A binder for this site on the archease domain-containing protein from Methanomicrobiales had to reconcile two kinds of chemistry. Aromatic and aliphatic side chains lay among charged groups, so covering the nonpolar surface also meant finding partners for nearby charges or leaving them access to water.

Target sequence: MSFEELDHTADVLMRVRGATLSEVFSDAGRAMFHVMYGPCEDRGIARQITLEAEDLESLLIDYLSELLFITDAENLVFCTFDVDLQGTRLSAVVRGEPFDPARHAGGTLIKGISYFGLEIVKEEDAYVVDIIFDI

Starting minibinder, 90 residues: SIEREAKRLRKDYRARAKVLLRMFKVWAEEDGEDFDDIIEDLEDIIDEVDSLGNAEETARFKGSGVDELFDEIFDALMERKERRRRRRNR

Here is the predicted structure of the unmutated complex.
Amino acid sequence: MSFEELDHTADVLMRVRGATLSEVFSDAGRAMFHVMYGPCEDRGIARQITLEAEDLESLLIDYLSELLFITDAENLVFCTFDVDLQGTRLSAVVRGEPFDPARHAGGTLIKGISYFGLEIVKEEDAYVVDIIFDI
Amino acid sequence: SIEREAKRLRKDYRARAKVLLRMFKVWAEEDGEDFDDIIEDLEDIIDEVDSLGNAEETARFKGSGVDELFDEIFDALMERKERRRRRRNR
Repeated sequence: MSFEELDHTADVLMRVRGATLSEVFSDAGRAMFHVMYGPCEDRGIARQITLEAEDLESLLIDYLSELLFITDAENLVFCTFDVDLQGTRLSAVVRGEPFDPARHAGGTLIKGISYFGLEIVKEEDAYVVDIIFDI
Repeated sequence: SIEREAKRLRKDYRARAKVLLRMFKVWAEEDGEDFDDIIEDLEDIIDEVDSLGNAEETARFKGSGVDELFDEIFDALMERKERRRRRRNR
């Protein structure tokens, strides 16, 4: 008998591009929740997030990790991400709806967000970041 | 560089452990469920990661079975989350 342990972590690599850093953070949250849950409507549920970190990459990880905490702790799905950045301070309002098994159960479980290869790069017209979601 | 990537890996382990630790502590207090073993494992991971000083030590830590431990803890998280959803839907 033989067997082989495969790399069972099928990570999701997502490229996020935005004209501003606030757009990059907003779209990163949108990408993560789209992967996890798919459809979402703003049904008036909102949460406020305030964070500060030592650099932008750490701030992005902390922001996405806070979203993971909220969705797991409060059973909420977000689809609108209004992010304001001042240096490495973040203030955000995120909006959506309660988790609904009929709508949201078909998505992907995200275990965490990786620092591996994480770097926000300024191009001529945009900021770009490649984000690994650990699944 | 090897040392820069090892530092990123240490940050990964620390960040993941802290999020999980926060979740299980909240649930232990809210529902009175016993998550002592999981909480201790996560606290130990944070302490061990904080003691790693270079890429060689980091590689040995990664090879110690920590990834499998995270998988087990994440499975417990998802099982608990499903039980919580059933209670709310009653």

All structures and binding outcomes described here were computed, and none was measured.

The starting binder met the target with two helices. Helix 1 placed Lys11 and Asp12 at the target loop around Tyr115, Arg16 beside target Asp134, and Arg22, Met23 and Val26 against the target helix bearing Phe69. Helix 4 set Asp71, Phe74 and Met78 along target residues Leu109 to Lys111, paired Lys81 with target Asp72, and extended Arg85 to target Asn75 and Phe99. In each round, a script made changes to the running best, which was initially the starting design.

In round 1, the binder carrying F74V was probably a weaker binder than the running best. Phe74, on helix 4, had lain against target Leu109, Ile110 and Lys111, and the variant could not be placed on the target with confidence. A short, branched valine presumably could not span the surface that the ring had covered.

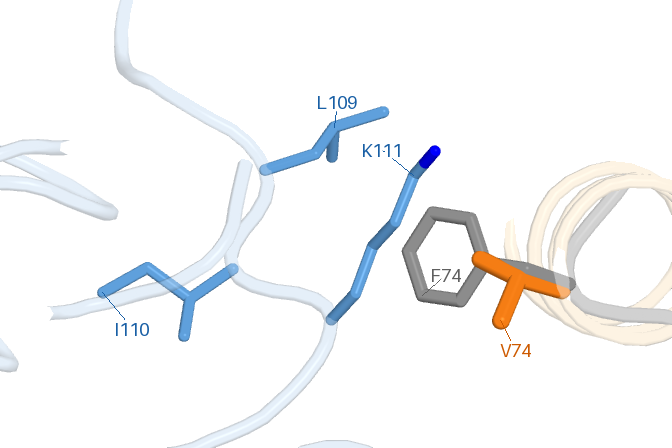
F74V is overlaid on the earlier pose, with the old side chain in gray, the new one in orange, and target Leu109, Ile110 and Lys111 in blue. The close-ups each come from a single predicted structure, whose polar contacts are dashed; the text goes by what most predictions agree on, which may be fewer bonds.

The R22V mutant of round 2 was expected to bind the target far less avidly than the running best. Arg22, on helix 1, had formed a salt bridge with target Glu66 while resting against Phe69. No reliable binding mode emerged with valine, which offered neither the charge for the first interaction nor much reach for the second.

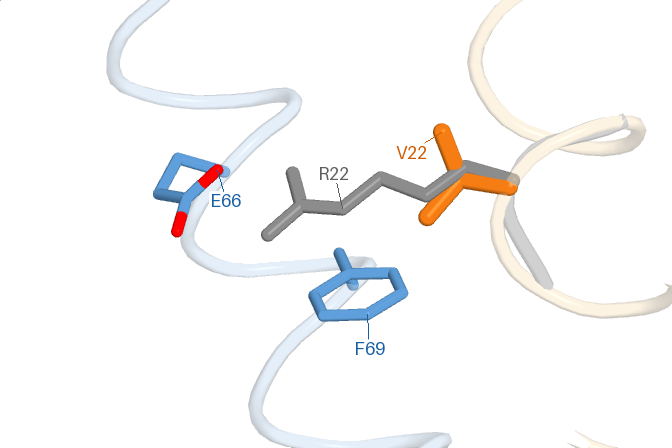
R22V is overlaid on the earlier pose beside target Glu66 and Phe69.

The R22M/F74Q variant of round 3 probably bound the target much worse. Methionine kept a long side chain at position 22 but could not pair with target Glu66, and glutamine put a polar amide where the binder's ring had covered target Leu109. The arrangement of the complex was uncertain, and the loss could not be divided between the changes.

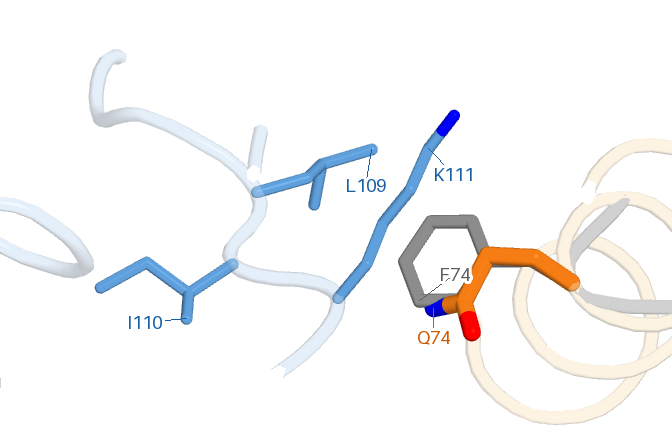
F74Q is overlaid on the earlier pose near target Leu109, Ile110 and Lys111.

Carrying R22M/K81Y in round 4, the binder was predicted to be weaker than the running best. Both changes removed a positive charge that had faced a target carboxylate, Glu66 for position 22 and Asp72 for position 81, and no dependable placement was found. The penalty was milder than in round 3, but without R22M alone for comparison, the effect of the tyrosine remained unknown.

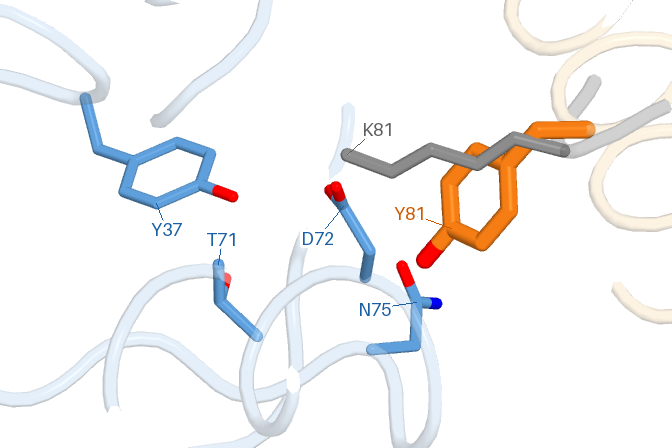
K81Y is overlaid on the earlier pose among target Tyr37, Thr71, Asp72 and Asn75.

In round 5, the R16K/R88T mutant was expected to bind more avidly than the running best. Arg16 had formed a salt bridge with target Asp134, which the shorter lysine only grazed in this model. Near the end of helix 4, Arg88 had brushed target Glu74 and Asn75, and threonine kept just a marginal contact with Asn75. These contacts did not explain the gain, and neither change was tested alone. Both were carried forward in the new running best.

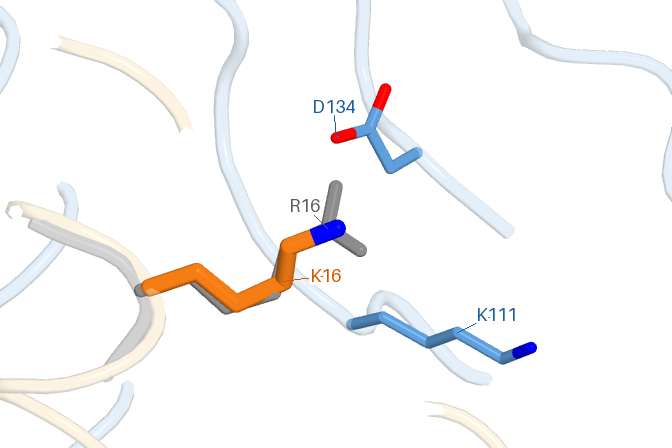
R16K is shown with target Lys111 and Asp134.

The D12Y/R22F variant of round 6 probably bound far worse. Binder Asp12 had hydrogen-bonded to target Ser114 and to the backbone of Tyr115, a close polar fit that a bulky tyrosine seemed unlikely to reproduce. Phenylalanine at position 22 could in principle have met target Phe69, but had no charge for Glu66. The model gave no trustworthy placement, and either change could have been responsible.

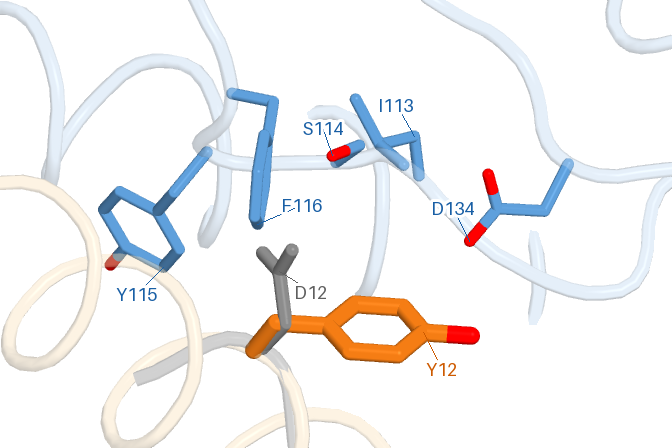
D12Y is overlaid on the earlier pose near target Ile113, Ser114, Tyr115, Phe116 and Asp134.

With R85W in round 7, the binder was probably no different in strength from the running best, which was retained. Arg85 had hydrogen-bonded to target Tyr37 and Asn75 and leaned on Asn75 and Phe99. Tryptophan gave up those hydrogen bonds and lay against target Phe99 and Pro101, suggesting that nonpolar contact could compensate for polar contact here.

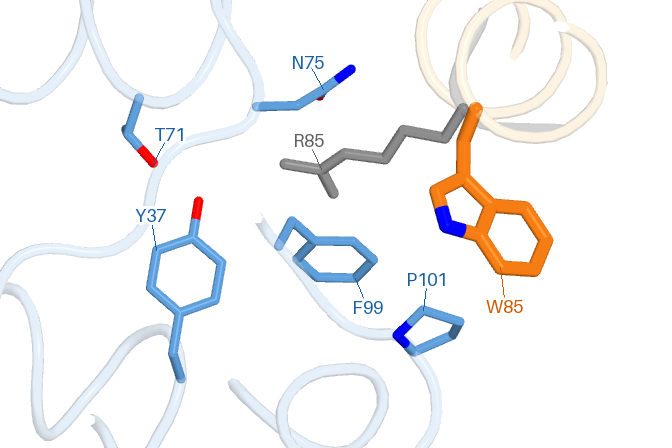
R85W is shown with target Tyr37, Asn75, Phe99 and Pro101.

The R8Q/R22G mutant of round 8 was expected to bind less avidly than the running best. Arg8, early in helix 1, had rested on target Tyr115 and Phe116, and Arg22 had engaged target Glu66 and Phe69. Neither replacement held a consistent contact, and the salt bridge from binder Asp71 to target Lys111 also disappeared. Glycine may additionally have loosened the helix, although the two changes were not separated.

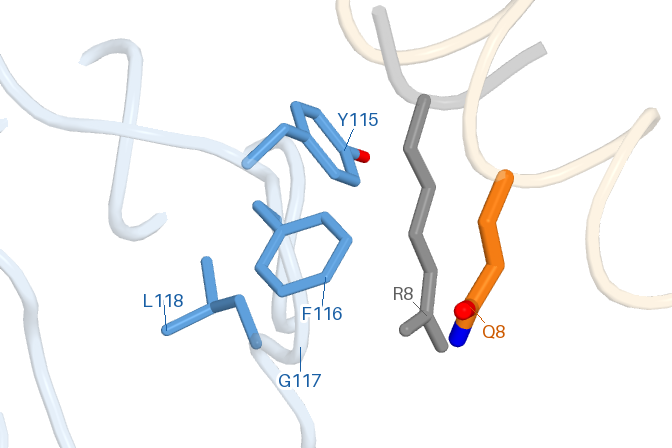
R8Q is shown with target Tyr115, Phe116, Gly117 and Leu118.

In round 9, the R22L variant probably bound the target much worse, and its position on the target was unresolved. Leucine generally suits both helices and aromatic neighbors, so the result suggested that a nonpolar group beside target Phe69 could not make up for the lost pairing with Glu66.

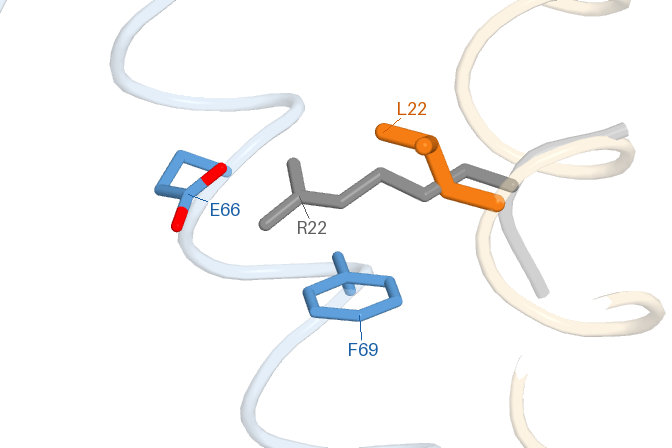
R22L is shown beside target Glu66 and Phe69.

Carrying L9Q/R22Y in round 10, the binder was predicted to be far weaker than the running best. Leu9 had supplied a hydrophobic contact from helix 1 to target Phe116, a role less suited to glutamine. Tyrosine at position 22 offered a ring and a hydroxyl, but no positive charge for target Glu66. No convincing complex was obtained, and the share of each change was unknown.

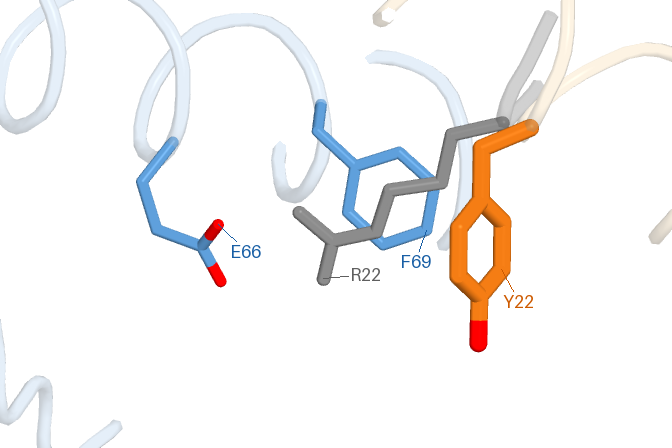
R22Y is overlaid on the earlier pose next to target Glu66 and Phe69.

The R8T/D12M mutant of round 11 was expected to bind much less avidly than the running best. Both positions had faced the target loop from Ser114 to Phe116, and the variant found no well-defined placement. Methionine could not reproduce the hydrogen bonds of the Asp12 carboxylate, a plausible cause, though threonine's shorter reach and poorer fit to a helix may also have mattered.

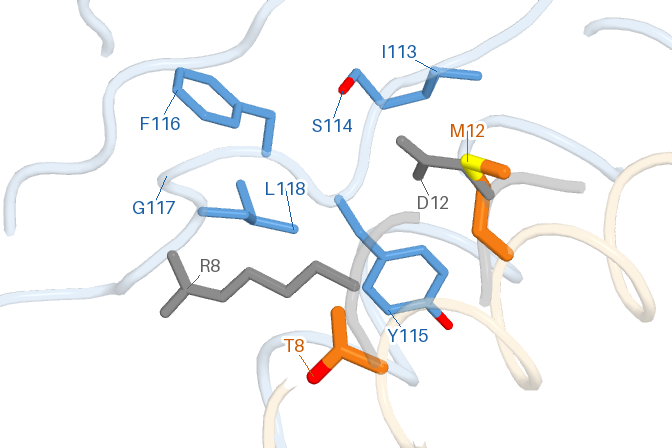
R8T/D12M is shown with target residues Ile113 through Leu118.

The R22L/R85Y variant of round 12 probably bound far worse. It removed the charge facing target Glu66 and replaced the arginine that had hydrogen-bonded to target Tyr37 and Asn75, leaving the binding mode uncertain. Because R22L alone had already been very costly, the result said little about tyrosine at position 85.

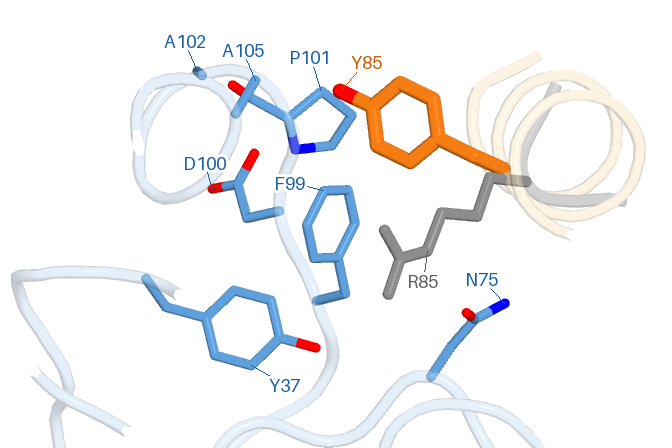
R85Y is overlaid on the earlier pose among target Tyr37, Asn75, Phe99 and Pro101.

With R22K in round 13, the binder was probably much weaker than the running best. Lysine preserved the positive charge, yet the variant could not be positioned reliably. Charge alone therefore appeared insufficient. Arginine's longer reach and flat guanidinium group may have let it pair with target Glu66 and lie against Phe69 at once, a combination that none of the tested replacements would readily match.

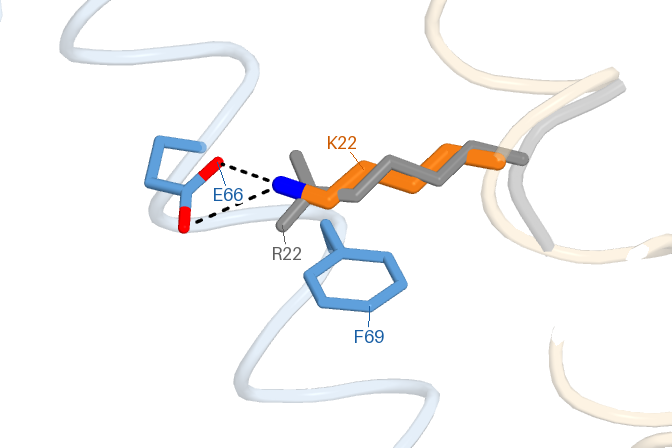
R22K is shown with target Glu66 and Phe69.

In round 14, the K11I/M78V mutant was expected to bind less avidly than the running best. Ile11 still touched target Tyr115 and Val78 still touched target Leu109, as their predecessors had. Elsewhere, binder Asp71 lost its salt bridge to target Lys111, and binder Arg85 no longer packed against target Asn75. The shorter, β-branched side chains may have shifted how the helices sat, but neither change was isolated.

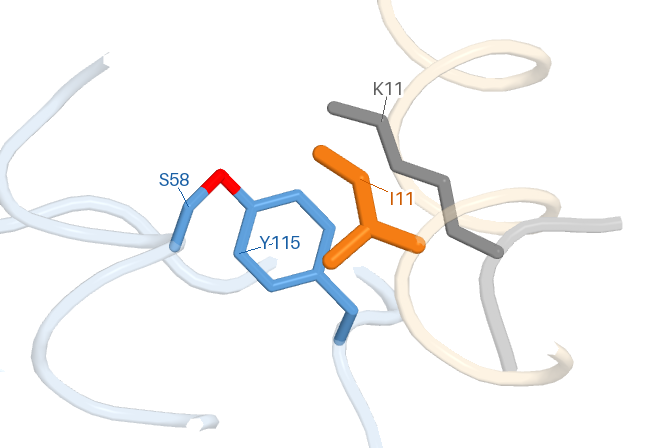
K11I is shown with target Ser58 and Tyr115.

The R8N variant of round 15 probably bound the target far better. Asparagine kept the contacts that arginine had made with target Tyr115 and Phe116. Binder Glu5 now also reached target Phe116 and binder Lys16 met target Lys111, while binder Asp12 gave up its packing against Tyr115. A compact side chain may have let helix 1 settle more favorably along the loop. Glutamine and threonine had been tried here only alongside changes at positions 22 and 12, so they were no clean test of that idea. R8N joined the running best.

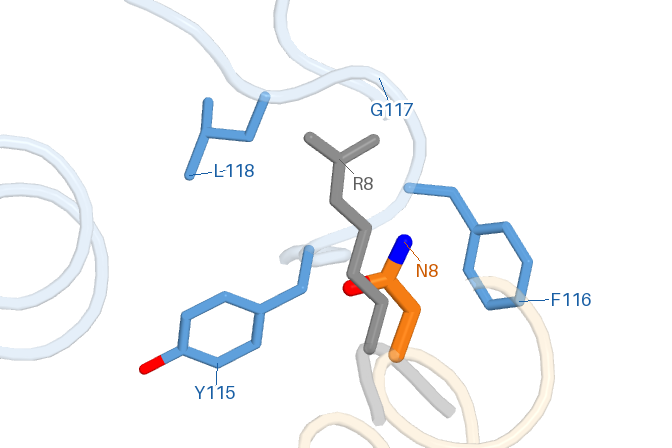
R8N is shown with target Tyr115, Phe116, Gly117 and Leu118.

Carrying M23V in round 16, the binder was probably stronger than the running best. Valine contacted the same target residues as methionine, namely Phe69, Asp72 and Ala73, and the new contacts appeared one helical turn to either side. Binder Val19 came to rest on target Leu68 and Phe69, and binder Trp27 hydrogen-bonded to the backbone of target Ala73. The smaller side chain apparently allowed the helices to approach more closely, and M23V was carried forward.

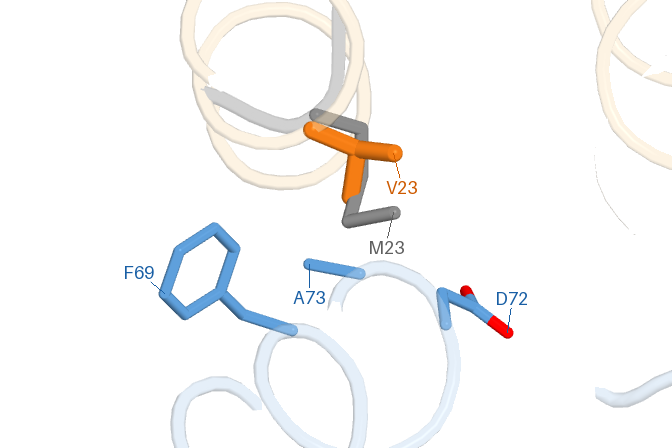
M23V is shown with target Phe69, Asp72 and Ala73.

The D12P mutant of round 17 was expected to bind far less avidly than the running best. Proline touched target Tyr115 but lacked aspartate's hydrogen bonds to Ser114 and the Tyr115 backbone. Binder Glu5 also lost target Phe116, and binder Asn8 lost both Tyr115 and Phe116. Having no backbone amide hydrogen, proline may have distorted helix 1 as well as removing its polar anchor.

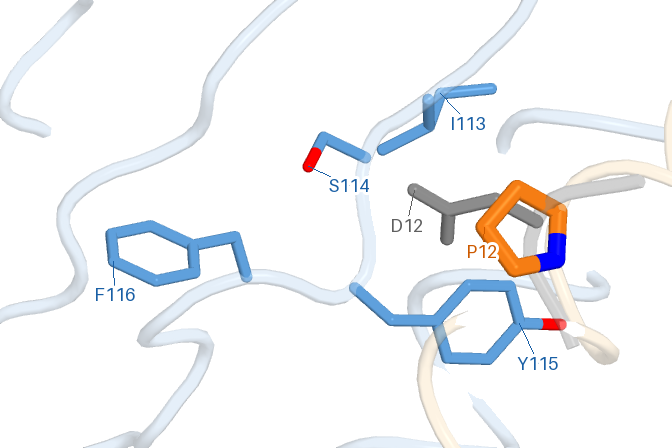
D12P is shown with target Ile113, Ser114, Tyr115 and Phe116.

In round 18, the G53E/F74D variant probably bound about equally well, and the running best was retained. Position 53, in a binder loop, had no persistent target contact before or after. Asp74 stayed against target Lys111 but lost the ring's contact with Leu109, and the salt bridges from binder Lys16 to target Asp134 and from binder Asp71 to target Lys111 disappeared. The contacts did not account for the even result. A carboxylate near Lys111 might have offered compensation that valine and glutamine could not, but an effect of G53E was not excluded.

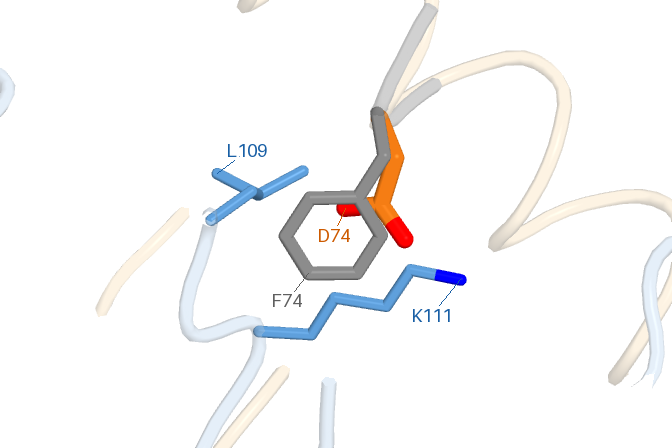
F74D is shown with target Leu109 and Lys111.

The best design overall was that of round 16, which carried R8N/R16K/M23V/R88T. It was predicted to bind far better than the start, with a confidently modelled interface.

Its sequence was: SIEREAKNLRKDYRAKAKVLLRVFKVWAEEDGEDFDDIIEDLEDIIDEVDSLGNAEETARFKGSGVDELFDEIFDALMERKERRRRRTNR

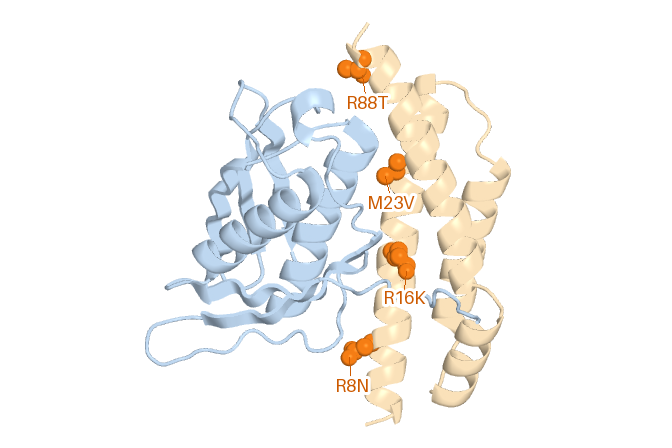
The whole final complex is shown with the target in pale blue, the binder in pale orange, and the side chains that differ from the start as orange spheres.

Taken together, the predictions favored a binder whose helix 1 held two polar anchors. The clearer was arginine at position 22, against target Glu66 and Phe69, where every variant with a replacement fared worse, even with lysine. The other was aspartate at position 12, hydrogen-bonded to target Ser114 and the Tyr115 backbone, although only proline was tested there alone. Around these anchors the predictions favored compact side chains, with asparagine at position 8 beside target Tyr115 and Phe116, and valine at position 23, where it brought binder Val19 and Trp27 into contact. Lysine at position 16 and threonine at position 88 were favored as a pair.

On helix 4, the favored design kept Phe74 and Met78 over target Leu109, with Asp71 and Lys81 opposite the complementary charges of target Lys111 and Asp72. Position 85 accepted either arginine or tryptophan against target Phe99, and position 74 tolerated aspartate when accompanied by G53E. The predictions argued against replacing Arg22, placing proline or a large uncharged residue at position 12, shrinking Phe74 to valine, or introducing β-branched residues at positions 11 and 78 together.